Designing a minibinder against a pyridoxamine 5'-phosphate oxidase

The target is pyridoxamine 5'-phosphate oxidase from Gammaproteobacteria.

Target sequence: MKVLRSSSWKEREIFSFLNSIEVPMRIAANADNCPLICSIWFKFDQGSQIIMGATQGSSRLSQILQKTSKCAFEISTNNTPYRGVRGQAQVTLGKDNAKETLQVLIDRYLGDTNNDLANWLMNRADKEVLIELRPDWISSWDYSSRM

Starting binder: HEEEEELSEEEIEEEQKEFVEDLNKEGKKHIKKLEKAVEEGGNPEKIKKQIKQYQKIFFYLMQQYDDNEELQELAKEFMSKMEEIMEKAEEKHH

All structures and binding effects described here come from computation rather than measurement.

The first step makes F19P/F58W in the starting binder, our initial parent sequence. F19 rests against the target's W120 and R124, and F58 against its L117. The variant is expected to bind about as well as the parent and is set aside. P19 still touches W120 and W58 still touches L117, so keeping nonpolar contact may be enough, even as binder D22 loses its salt bridge to target R124 and binder E18 forms one.

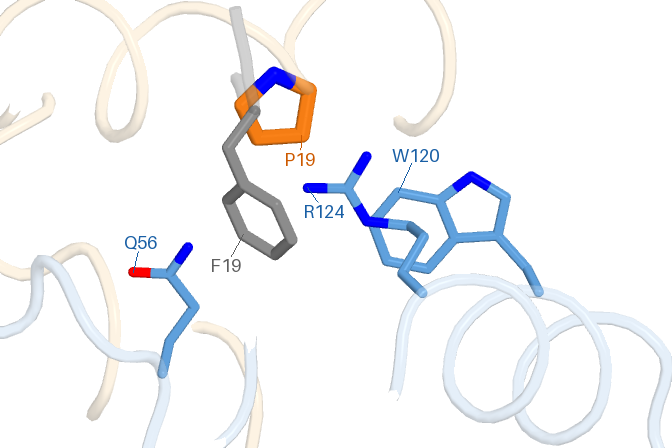
F19P beside target Q56, W120 and R124, with the old side chain in gray, the new in orange and target residues in blue. These views use one predicted model apiece and draw its polar contacts as dashes; the text goes by what most predictions agree on, which may be fewer bonds.

Next comes E26I/F58L, where binder E26 lies against target W120 and F58 against target L117. The variant is predicted to keep the parent's affinity, so the parent stays. Both new side chains keep the same partners, suggesting that position 26 needs no charge and position 58 no ring.

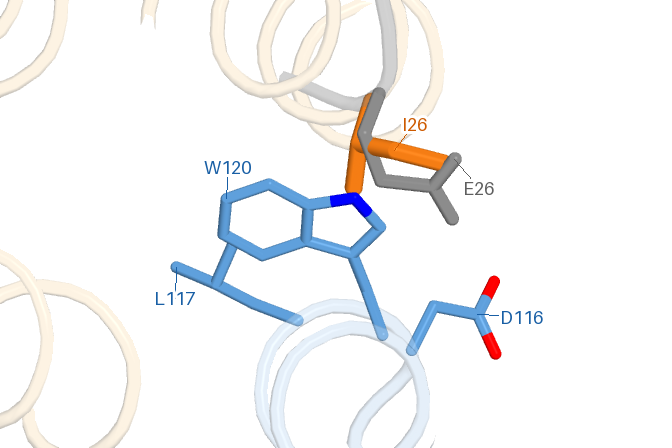
E26I with target D116, L117 and W120.

F19K/D22S replaces the binder's F19 and D22, which both touch target W120 and R124, the latter through a salt bridge in D22's case. Versus the parent, it binds worse in the model and is dropped. K19 hydrogen-bonds to target Q56 and S22 to target W120, but the salt bridge is gone and the lysine sits near the positive R124, where repulsion is plausible.

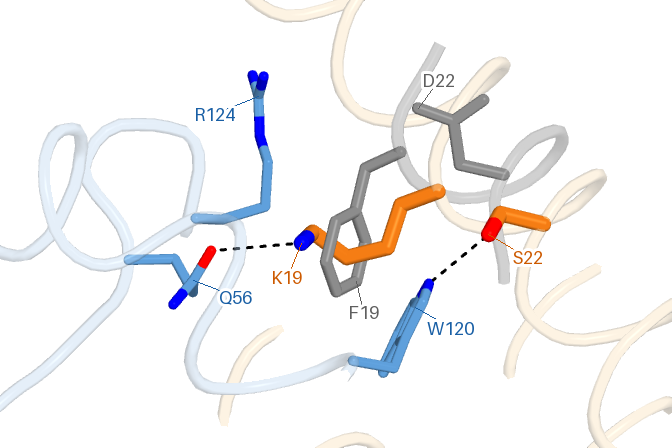
F19K/D22S with target Q56, W120 and R124.

F19D/Y65D changes F19 along with binder Y65, which lies on target Q56 and S59 and hydrogen-bonds to S58. This variant is predicted to bind less avidly than the parent, which is kept. D19 forms salt bridges with target R124 and K127 but leaves W120, while D65 touches only S59. Charge pairing apparently cannot make up for losing these aromatic rings.

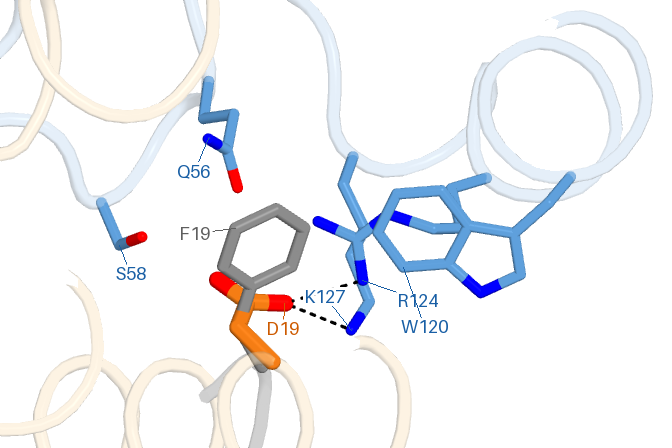
F19D with target Q56, S58, W120, R124 and K127.

In L23I/F58Y, the outgoing binder residues sit against target W120 and L117, respectively. Affinity is expected to hold steady, and the parent is unchanged. I23 and Y58 take over the same contacts, as one might expect of conservative substitutions.

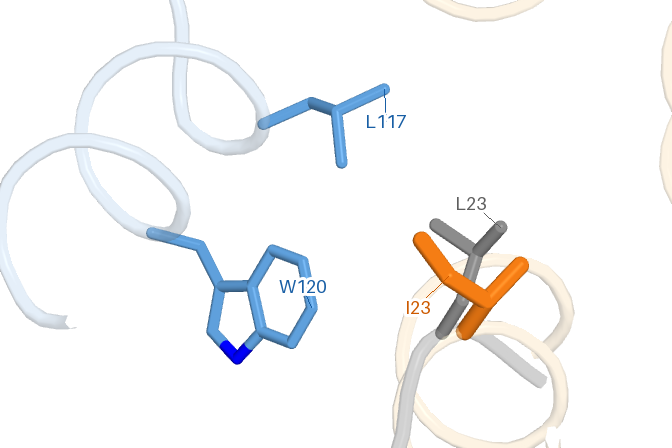
L23I with target L117 and W120.

The next step is E4V/E5P/I12A/Y65F. Binder E4 and E5 have no lasting hold on the target, I12 touches target Q63, and Y65 lies along target Q56, S58 and S59. Versus the parent, the variant is predicted to bind better, and it becomes the new parent.

The binder's N-terminal loop now engages the target: V4 nestles against L93, G94 and V129, and the backbone of P5 hydrogen-bonds to Q66. A12 meets target S58, and F65 stays on Q56 and S59 without the hydroxyl. A new hydrophobic anchor, perhaps steadied by the rigid proline, is a reasonable explanation, though no substitution is tested alone.

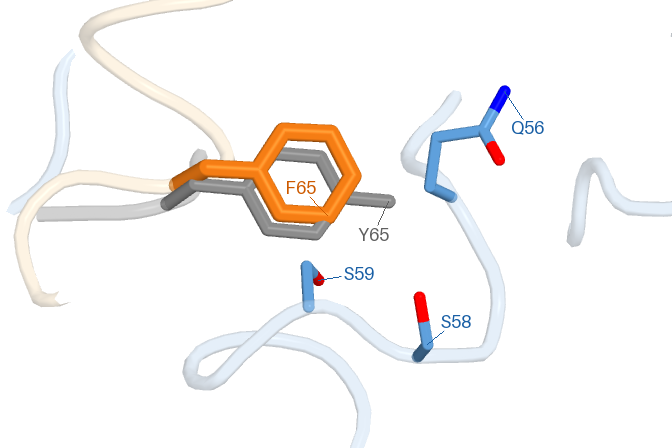
Y65F with target Q56, S58 and S59.

D22E/D66Y alters two binder salt bridges, from D22 to target R124 and from D66 to target R60. The variant is predicted to bind about as well as the parent and is not kept. E22 preserves its bridge and touches target W120, while Y66 lies against target L36 and R60. The added packing may offset the lost charge pair.

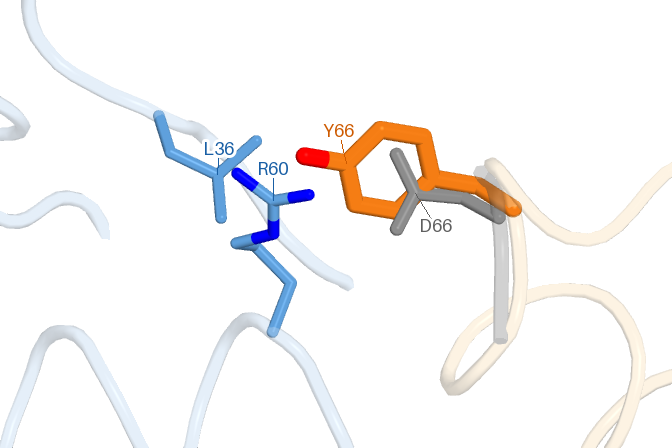
D66Y with target L36 and R60.

H1N/V4T/S8W/Q63D follows. Binder H1 has no stable contact, V4 sits on target L93, G94 and V129, S8 grazes target Q63, and the binder's own Q63 touches target S39. The variant is expected to lose affinity and is discarded. D63 keeps S39, but N1, T4 and W8 find no lasting partner. Threonine is shaped like valine but carries a hydroxyl, so its departure hints that this patch prefers a nonpolar side chain.

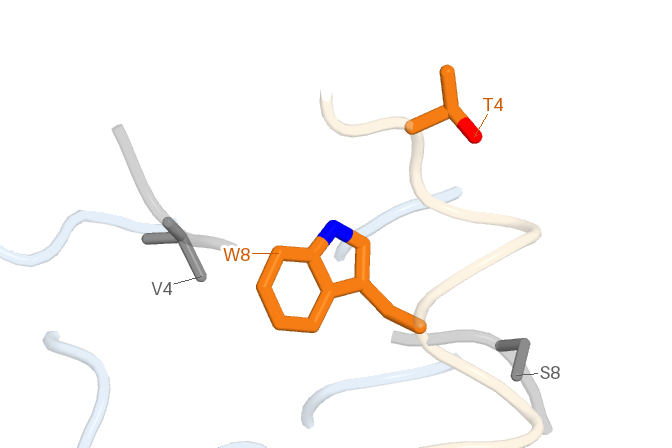
V4T/S8W, with the old binder overlaid on the new pose and no target residue near enough to draw.

In E26V/H30K/Y54F/F58Y, the outgoing residues all face one target helix and the loop before it: E26 touches W120, H30 touches D116 and L117, Y54 touches N115 and L117, and F58 touches L117. Versus the parent, the modelled binding is worse, so the parent remains. V26 and Y58 keep their partners, but K30 only brushes D116 and F54 loses N115. Thinner contact around N115 and D116 may be the cost.

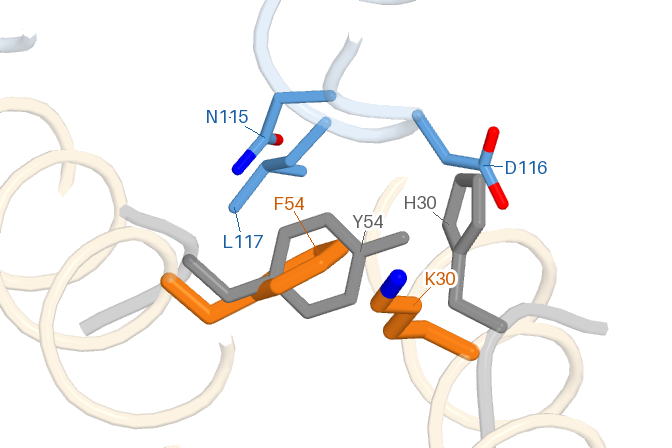
Y54F/H30K with target N115, D116 and L117.

H1G/D22E/E26L/H30Q revisits the binder's free H1, along with D22 (paired with target R124), E26 (on target W120) and H30 (on target D116 and L117). The variant is expected to bind about as avidly as the parent, which stays. G1 remains free, E22 keeps its bridge and hydrogen-bonds to W120, L26 spans L117 and W120, and Q30 hydrogen-bonds to D116. The contacts look richer and do not explain why nothing is gained.

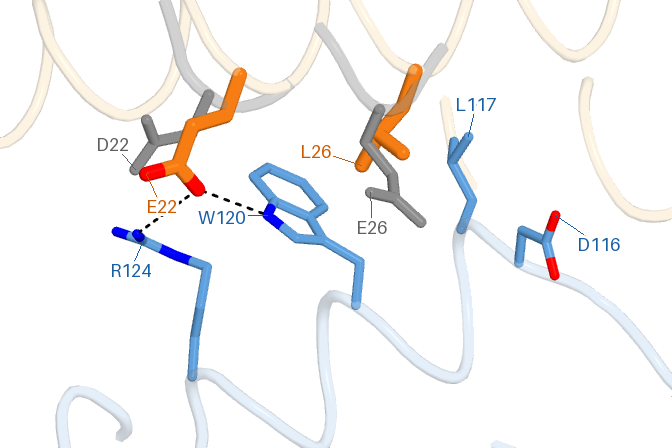
E26L/D22E with target D116, L117, W120 and R124.

Then comes Y60P/Q63E/D66L/D67N. Binder Y60 lies on target W41 and hydrogen-bonds to the backbone of target A54, binder Q63 touches target S39, and D66 and D67 both engage target R60. The variant is predicted to lose a great deal of affinity and is dropped. P60 still touches W41, E63 hydrogen-bonds to the S39 backbone, and L66 reaches target L36, but R60 loses its salt bridge and N67 hardly meets it. Proline may distort the binder's second helix, which would fit the hydrogen bonds also lost at binder Q53 and K56.

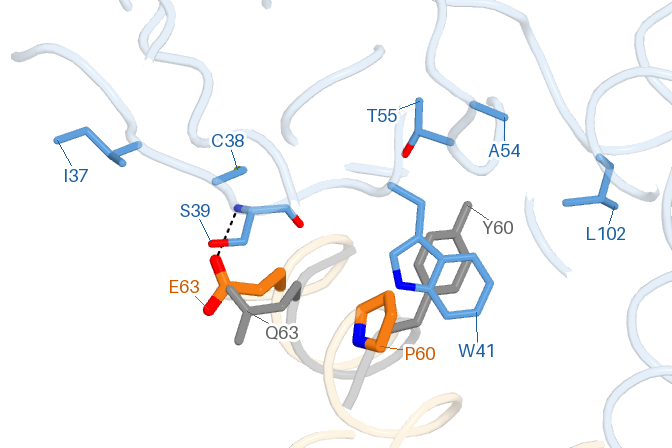
Y60P/Q63E with target residues including S39, W41, A54 and T55.

P5D/Q16Y/F19Q/Q53M changes binder residues that hydrogen-bond to the target (P5 to Q66, Q16 to the S58 backbone, Q53 to N115), plus F19, which now sits among target W120, L121 and R124. Versus the parent, it binds far worse in the model and is set aside. M53 lies against target L110 and N115, but D5 and Y16 make no lasting contact and Q19 only skims S58. Several anchors fail together, so the loss cannot be pinned on one.

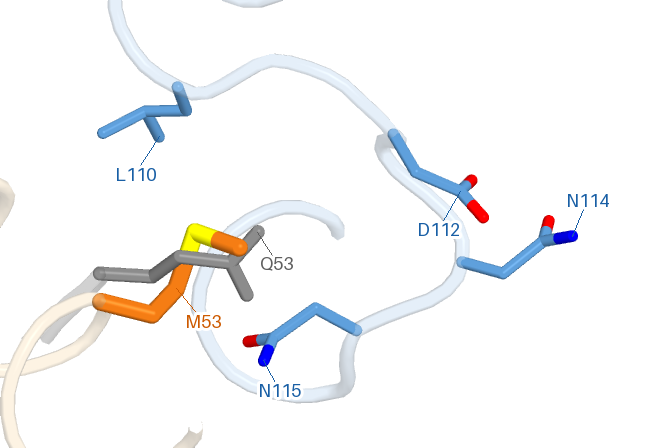
Q53M with target L110, D112, N114 and N115.

In L7I/F58W/F65V, binder L7 starts on target S58, F58 on target L117, and F65 on target Q56 and S59. The variant is predicted to bind less avidly, and the parent holds. I7 keeps its contact, W58 barely reaches L117, and V65 comes away from the target. Since F58W was tolerated earlier, the missing ring at 65 is the likelier cause.

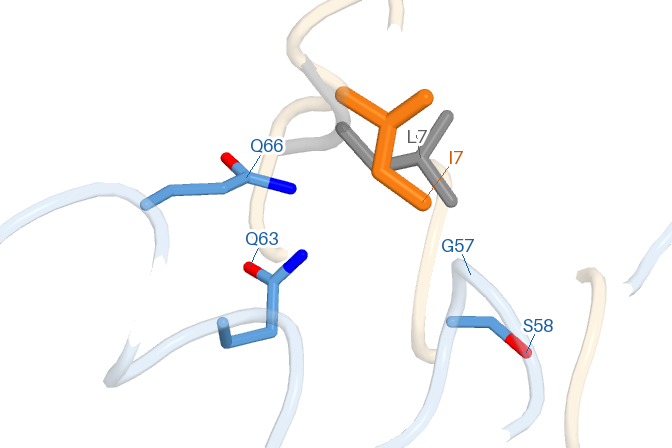
L7I with target G57, S58, Q63 and Q66.

Q50A/Y60M/D66Y replaces binder Q50, which grazes target N115, Y60, which engages target W41 and A54, and D66, which pairs with target R60. The variant is expected to gain affinity and takes over as parent. A50 remains peripheral, M60 lies on W41 without the hydrogen bond to A54, and Y66 covers target L36 and R60. D66Y brought no gain alongside D22E, which points tentatively to the other substitutions. Methionine is flexible and, unlike proline, suits a helix, while alanine may stabilize that same helix.

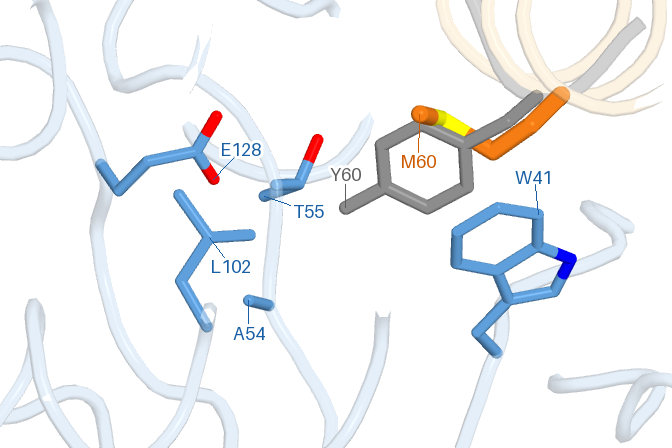
Y60M with target W41, A54, T55, L102 and E128.

Y54T/Q63E changes binder Y54, which rests on target N115 and L117, and binder Q63, which touches target S39. Versus the parent, it is predicted to bind better and is carried forward. T54 hydrogen-bonds to N115 as binder Q53 lets go of it, and E63 stays on S39. Tyrosine and threonine both carry a hydroxyl and reach N115, whereas phenylalanine did neither, so a polar group may help here, though Q63E could also contribute.

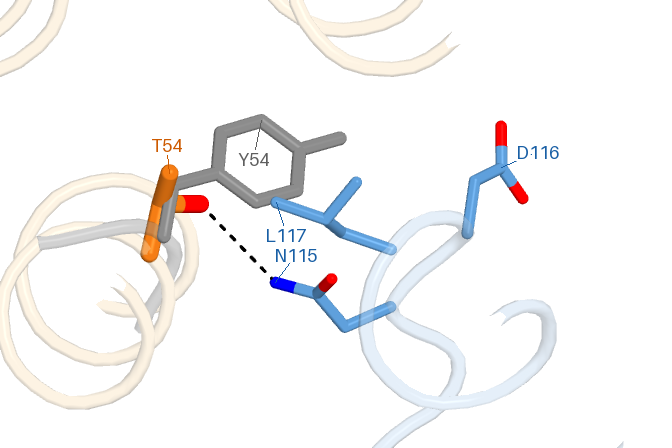
Y54T with target N115, D116 and L117.

That variant is the best design overall. It carries E4V/E5P/I12A/Q50A/Y54T/Y60M/Q63E/Y65F/D66Y, has a confidently modelled interface, and is predicted to bind far better than the starting binder.

Final binder: HEEVPELSEEEAEEEQKEFVEDLNKEGKKHIKKLEKAVEEGGNPEKIKKAIKQTQKIFFMLMEQFYDNEELQELAKEFMSKMEEIMEKAEEKHH

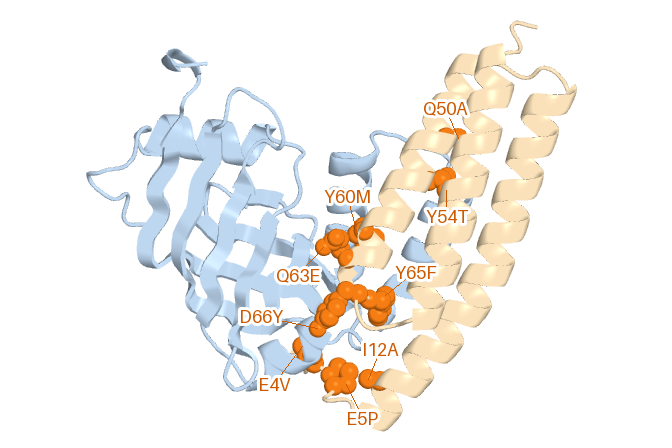
The final complex, with the target in pale blue, the binder in pale orange and the side chains that differ from the start as orange spheres.

For this target, the predictions favor nonpolar side chains at several separate patches: binder valine 4 on target L93, G94 and V129, position 19 on W120, methionine 60 on W41, and an aromatic ring at 65 on Q56 and S59. They also favor keeping hydrogen bonds from binder P5 to target Q66 and from Q16 to the S58 backbone, and placing a small hydroxyl side chain at 54 beside N115. Binder Q53, K56 and I57 on target L110, and the salt bridges from binder E15 to K127 and K33 to D116, are present at both start and finish, though their worth is not separately tested.

Positions 23, 26 and 58 appear to accept various hydrophobic side chains, and 66 can trade its salt bridge for a tyrosine. Since substitutions always came in groups, the warnings are inferences too: the predictions disfavor charged or polar residues at 19, threonine at 4, small side chains at 65, and proline at 60.